Reshaping a minibinder against holo-[acyl-carrier-protein] synthase

The surface this binder covers combines helix, strand and loop, with a hydrophobic patch bordered by charged side chains. It belongs to holo-[acyl-carrier-protein] synthase from a Marinimicrobia bacterium. Every structure and every effect on binding described here is computed rather than measured.

Target sequence, possibly one domain of the protein: MIFVGTDIVPINRIEKLIKEKGTHFLNHVFTKLEQNICDGKNSPSIHYSGKFAAKEAVKKALLSAKSFPHIPVKSIVIQNDTDGTPVVQIVKDEIIYKQLIVSISHAGEYATATAILELE

Starting minibinder, 90 residues: QNIAVKLFKEDGEEVAELSERTLKRAMEAVKANGGRPIEVLAMKMGKNEDDFDVVILRVELVNGEFKFTIVDMKGKELDKVSRIERVPVQ

Folding the sequences together gives this model.
Amino acid sequence: MIFVGTDIVPINRIEKLIKEKGTHFLNHVFTKLEQNICDGKNSPSIHYSGKFAAKEAVKKALLSAKSFPHIPVKSIVIQNDTDGTPVVQIVKDEIIYKQLIVSISHAGEYATATAILELE
Amino acid sequence: QNIAVKLFKEDGEEVAELSERTLKRAMEAVKANGGRPIEVLAMKMGKNEDDFDVVILRVELVNGEFKFTIVDMKGKELDKVSRIERVPVQ
């Protein structure tokens, strides 16, 4: 069975949260690993926004399946493989699925992500 | 059966934990990958239960035995795992 989640995030909203709340916001939403990835990029706010959208898209896909607990967005960890493709791992809770994939894009002032969850 | 796996270094300090299902998948992937290392994320607990981060767990098969190491983003060894402990999850 396949479930889909999507999210769209204004990049300037993420910039504003970072400016106003700093590490309090960053440490609540992102692991240190994710922060190190984003901070190494030319435009960190775009990458933070993309990862935030991906985490929210995964949460929406899980909610659509209706059989998973509430999970913190920080536990939905977004990395890249060697080809630059986003990959996701859920670390804190036991979530059983066949496949979980994400795709991330940005254009203009927005970042967006789609998550596809396949259950057995 | 939800089982957590706690990872310890030689001095007895817990350096990471992950689900047994995730660890089993990584071990199976190493075998399917001709023994070449596989990296997965594990949790590193902070001072509070809600204050966690992640570390990279490298799983490899050396001389027929699994080896577990904590590495940084560049693959540099940070800690060797000397003992694992399986704990039922509540």

Each trial alters the template, meaning the best design so far, which is initially this starting sequence.

Trial 1. Binder M43, in strand 3, rests against target K92. True or false: M43R changes predicted binding very little.

Result: True, and the template stays. The arginine lies against target V91 instead. Elsewhere, contacts are traded: binder R25 gains a hydrogen bond to the backbone of target Y97, for example, while binder E49 loses its backbone bond to K92. Gains and losses may cancel.

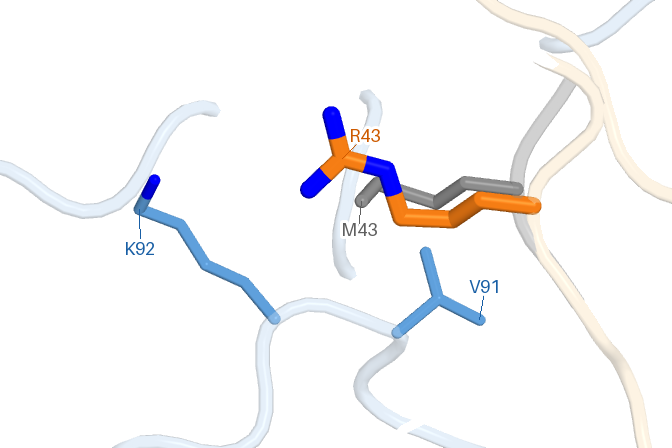
M43R beside target V91 and K92, with the old side chain gray, the new one orange and target residues blue. Here and below, any dashes link polar atoms that lie close in one sampled model; a bond that most other predictions lack is treated as absent in the text.

Trial 2. Binder V54, in strand 4, sits among target T31, L33 and V91. Is the V54F variant predicted to bind more strongly or more weakly than the template?

Result: Far more weakly. The binder can no longer be placed reliably, which suggests that the ring is too large for the space valine fills.

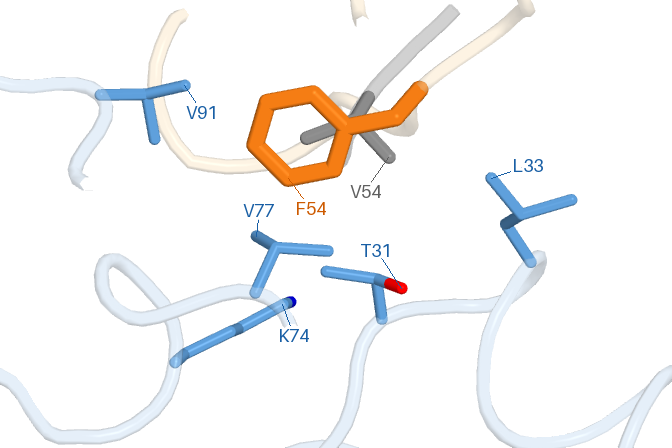
V54F with target T31, L33, K74, V77 and V91.

Trial 3. Binder S19, in strand 2, hydrogen-bonds to target E94. Is S19D expected to harm binding?

Result: Yes, severely. No dependable bound arrangement emerges, possibly because the new negative charge repels E94.

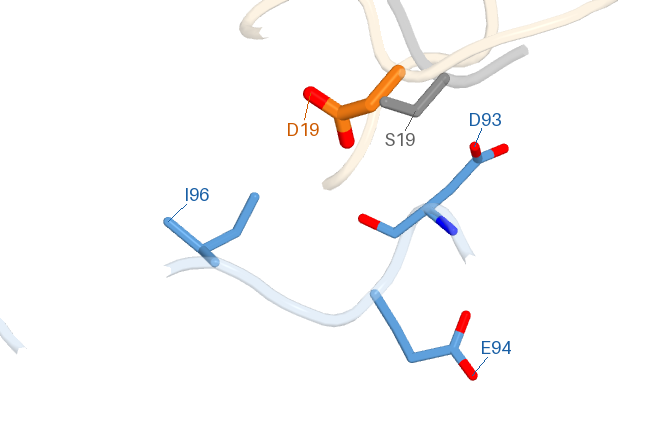
S19D near target D93, E94 and I96.

Trial 4. Binder E49, in a loop, makes a backbone hydrogen bond to target K92. Where does E49H stand relative to the template in modelled binding?

Result: Far behind. The binder's placement becomes uncertain. The contacts do not explain this, since the same bond disappears harmlessly in trial 1.

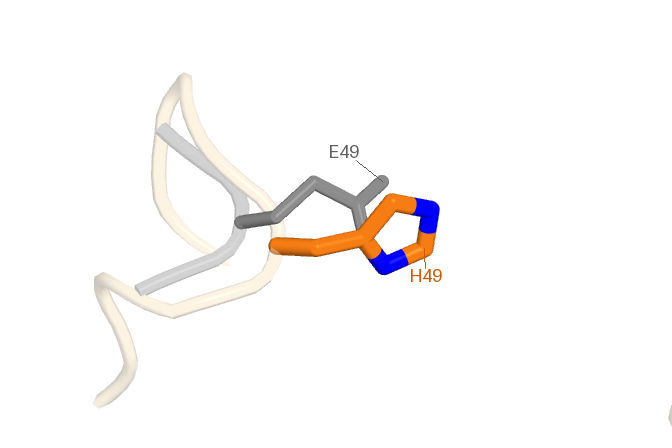
E49H, with no target residue close enough to draw.

Trial 5. Binder L41, in strand 3, nestles among target L33, V77, Q79, Q89 and V91, with a backbone hydrogen bond to Q89. What happens to predicted binding with L41N?

Result: It decreases. Asparagine hydrogen-bonds to Q79 and Q89 but leaves L33, V77 and V91, and binder F52 loses touch with target K92. Polar bonds apparently do not repay the lost hydrophobic contact.

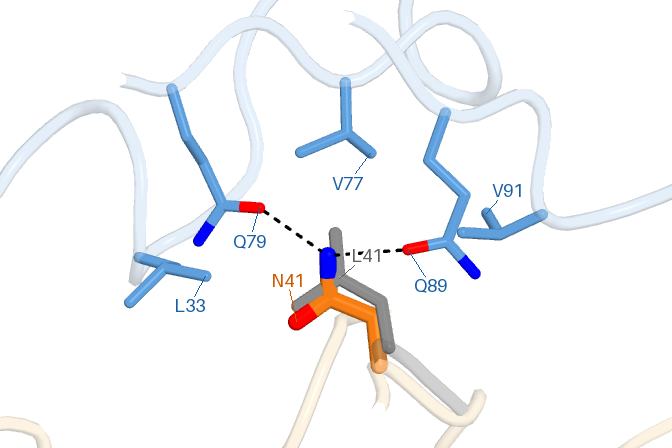
L41N among target L33, V77, Q79, Q89 and V91.

Trial 6. Binder R21, in helix 1, only grazes target E94 and I96. True or false: R21F makes little difference to computed binding.

Result: False; predicted binding improves, and R21F enters the template. The ring lies against target I96 and Y97, and binder R25 gains a hydrogen bond to the Y97 backbone. This hydrophobic stretch of loop probably suits a ring better than a charged group.

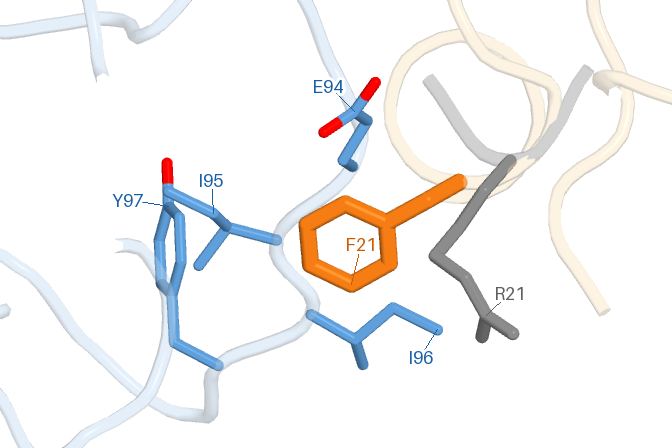
R21F beside target E94, I95, I96 and Y97.

Trial 7. Binder D53, in strand 4, touches target T31 and K32 and hydrogen-bonds to the K32 backbone. Is the D53E variant modelled as a stronger or weaker binder than the template?

Result: Neither; it is about on par, and D53 stays. The longer glutamate keeps its hold on K32 and trades the T31 contact for a salt bridge to target K74, seemingly an even exchange.

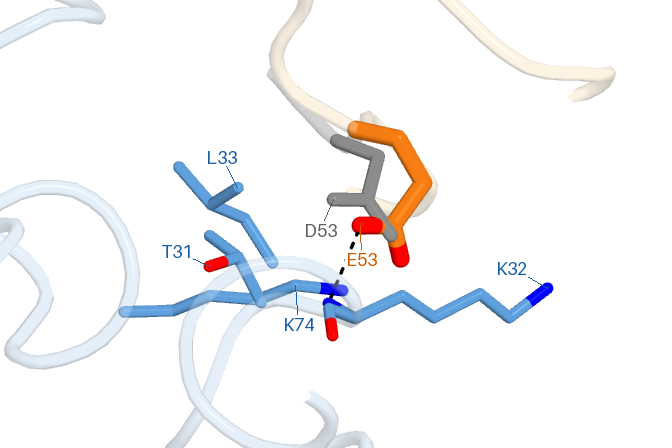
D53E with target T31, K32, L33 and K74.

Trial 8. Binder D53 still lies against target T31 and K32. Is D53G expected to hurt binding?

Result: Yes, greatly. The variant has no reliable position on the target. Glycine lacks a side chain to bond to the K32 backbone, as either acid does, and may also loosen the strand.

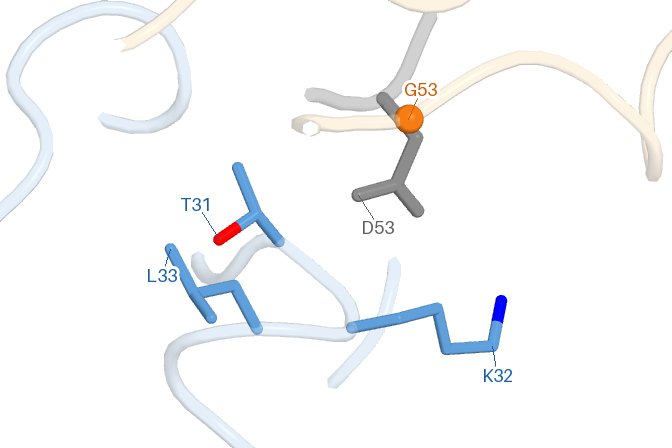
D53G laid onto the template's pose, with target T31, K32 and L33.

Trial 9. In the current template, binder L18 and S19 in strand 2 and N63 in a loop make no lasting target contact. Where does L18A/S19T/N63D stand in predicted binding?

Result: Far behind the template. No trustworthy complex emerges. Shortening L18 might disturb the binder's own fold, but this trial cannot separate the changes.

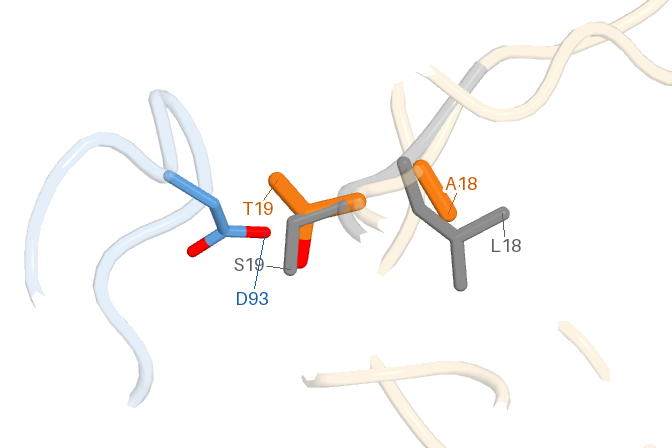
S19T and L18A laid onto the template's pose, near target D93.

Trial 10. Binder L41 occupies the patch formed by target L33, V77, Q79, Q89 and V91. What does L41F do to modelled binding?

Result: It lowers it. Phenylalanine keeps most of those neighbours and the backbone bond but loses V91, although binder I56 gains contact with L33. Shape seems to matter here as well as hydrophobicity.

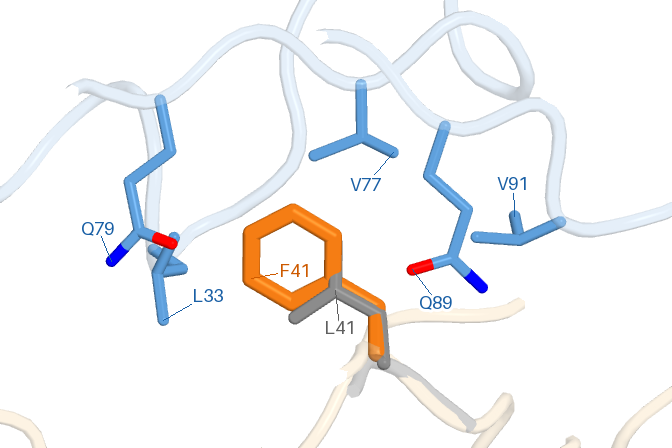
L41F among target L33, V77, Q79, Q89 and V91.

Trial 11. Binder S19 has no steady partner on the target. True or false: S19T alone leaves predicted binding much as it is.

Result: False; predicted binding improves, and S19T joins R21F in the template. Threonine rests against target E94, and binder F21 gains a backbone hydrogen bond to that residue. The branched side chain may steady the strand while adding contact. The loss in trial 9 therefore probably involves L18A, N63D or both.

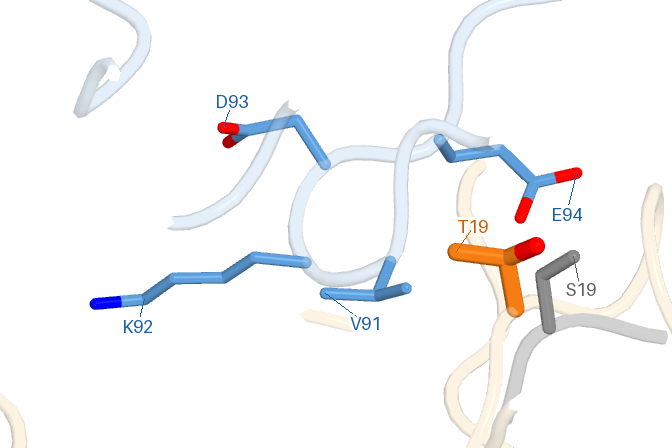
S19T beside target V91, K92, D93 and E94.

Trial 12. Binder M43 still leans on target K92. On this newer template, is M43R predicted to give a stronger or weaker binder?

Result: Neither, so M43 stays. Arginine touches target V91 and K92, and binder F52 also reaches V91. Perhaps offsetting this, binder E49 and D50 lose their bonds to K92, and binder D53 leaves target T31.

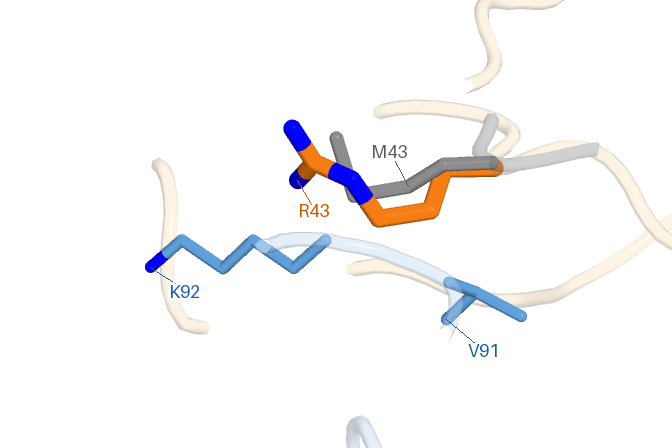
M43R with target V91 and K92.

Trial 13. Binder F21 covers target I96 and Y97 and makes a backbone hydrogen bond to E94. Is the reversal F21R expected to be harmful to binding?

Result: Yes, very harmful. Arginine forms a salt bridge with E94 and still touches I96, but gives up Y97 and the backbone bond. Binder R25 also loses a hydrogen bond to the backbone of target K98. Charge pairing appears a poor substitute for the ring's fit.

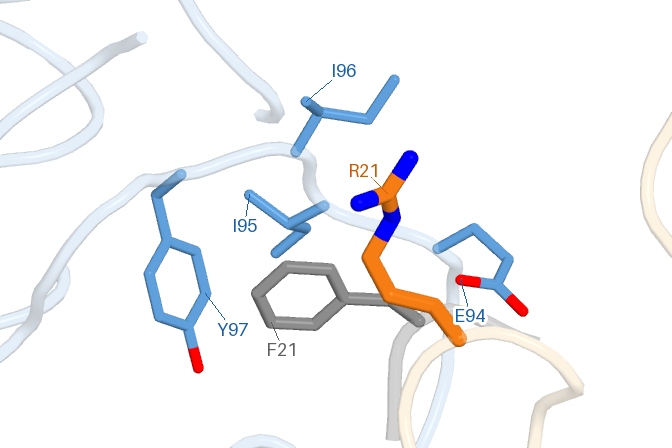
F21R beside target E94, I95, I96 and Y97.

Trial 14. Binder L41 remains seated against target L33, V77, Q79, Q89 and V91. How does L41M compare with the template in computed binding?

Result: It falls far behind. With no reliable bound structure, contacts cannot explain so large a drop. Flexible, unbranched methionine may fill the site less well than leucine.

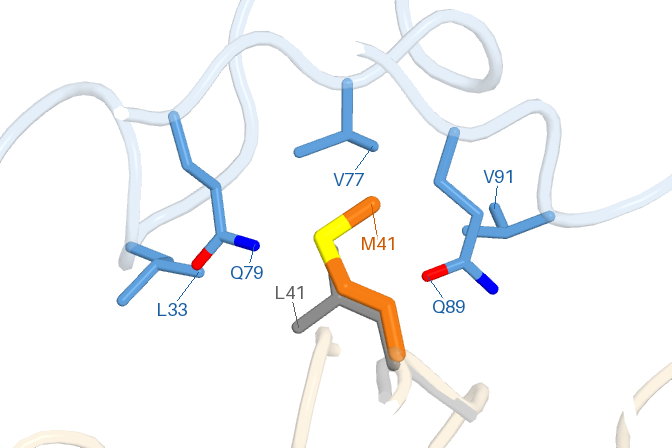
L41M laid onto the template's pose, with target L33, V77, Q79, Q89 and V91.

Trial 15. Binder N2, in strand 1, touches target E94, while binder V30, in helix 1, has no steady target contact. Binder F52, in strand 4, lies against target K74, S75 and K92, with a backbone hydrogen bond to K74. What happens to predicted binding with N2R/V30I/F52W?

Result: It increases, and all three changes enter the template. R2 adds a salt bridge to target D93, W52 additionally reaches target V91, and I30 stays off the interface. Binder I56 gains contact with target L33, while binder E49 and D50 release K92. The charge pair and larger ring are plausible contributors, but neither is tested alone.

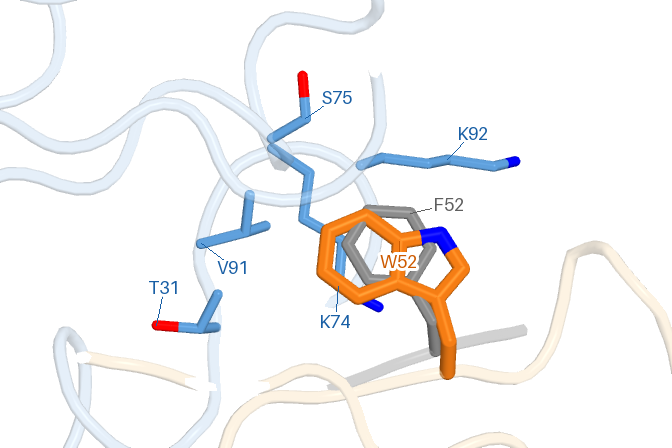
F52W with target T31, K74, S75, V91 and K92.

Trial 16. Binder R25, in helix 1, hydrogen-bonds to the backbone of target Y97 and K98. True or false: R25Y hardly affects modelled binding.

Result: False; modelled binding deteriorates. Tyrosine finds no steady partner, although binder E49 regains its bond to target K92. The rigid ring probably cannot reproduce arginine's reach and hydrogen bonding.

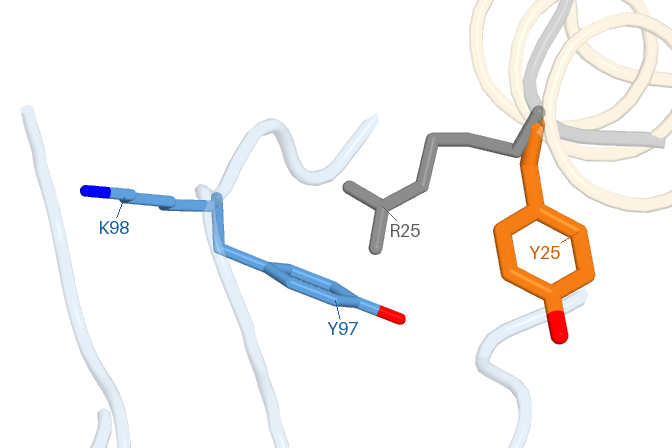
R25Y near target Y97 and K98.

Trial 17. Binder R2 pairs with target D93 and touches E94, binder L41 fills the hydrophobic patch, and binder I56, in strand 4, meets target L33. Is R2K/L41E/I56V predicted to be a stronger or weaker binder than the template?

Result: Far weaker. Lysine preserves arginine's contacts, but valine only brushes L33. Glutamate hydrogen-bonds to target Q79 while leaving L33, V77 and V91, and binder D53 gains a salt bridge to target K74. A charge in the hydrophobic patch is the likeliest cause, though it is not isolated.

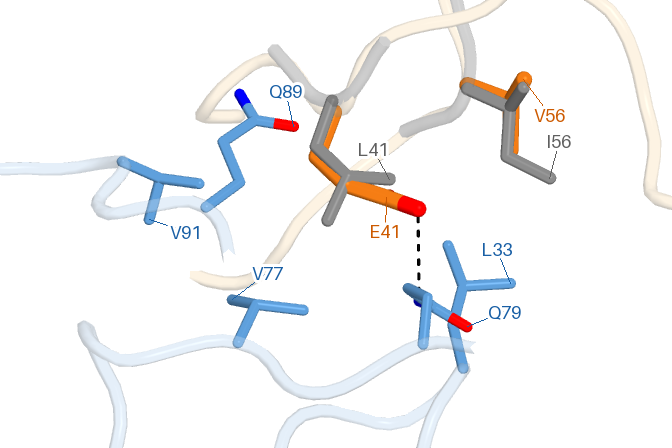
L41E and I56V with target L33, V77, Q79, Q89 and V91.

Trial 18. Binder R25 still holds the backbone of target Y97 and K98. Is R25L expected to harm binding?

Result: Yes, and R25 stays. Leucine only skims Y97, and its side chain cannot donate hydrogen bonds. As with tyrosine, losing the bonds to the target backbone probably explains the decline.

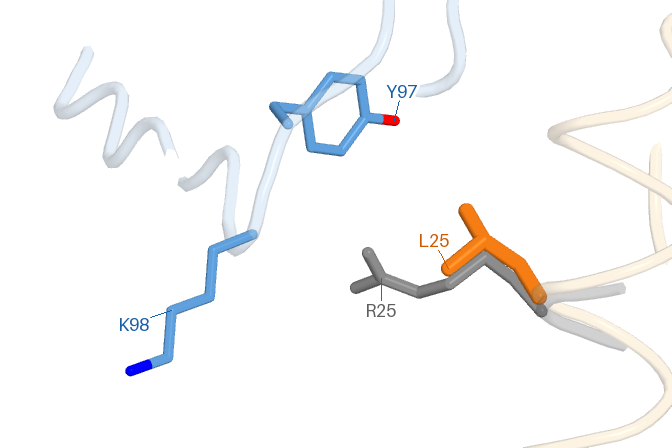
R25L near target Y97 and K98.

The best design overall is the template from trial 15. It carries N2R/S19T/R21F/V30I/F52W and is predicted to bind far better than the start, with a confidently modelled interface.

Final sequence: QRIAVKLFKEDGEEVAELTEFTLKRAMEAIKANGGRPIEVLAMKMGKNEDDWDVVILRVELVNGEFKFTIVDMKGKELDKVSRIERVPVQ

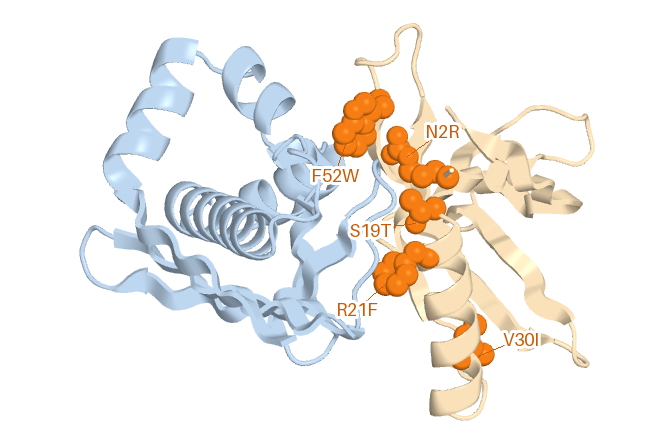
The whole final complex, with the target pale blue, the binder pale orange and side chains that differ from the start as orange spheres.

What does this target want from a binder? At the patch around target L33, V77 and V91, the predictions favor compact, branched hydrophobic side chains: leucine at binder position 41 and valine at 54, flanked by I56 and an aromatic residue at 52. At binder position 53 they accept either acid, bonded to the target's K32 backbone, and position 43 takes methionine or arginine.

Along target D93 to K98, they favor binder threonine at 19 against E94, phenylalanine at 21 over I96 and Y97, and arginine at 25 reaching the backbone. Binder R2 and W52 are supported only as a group with I30.

In the binder, the predictions argue against polar, aromatic or unbranched replacements at 41, a bulky ring at 54, glycine at 53, aspartate at 19, arginine at 21, tyrosine or leucine at 25 and, for reasons the contacts leave open, histidine at 49.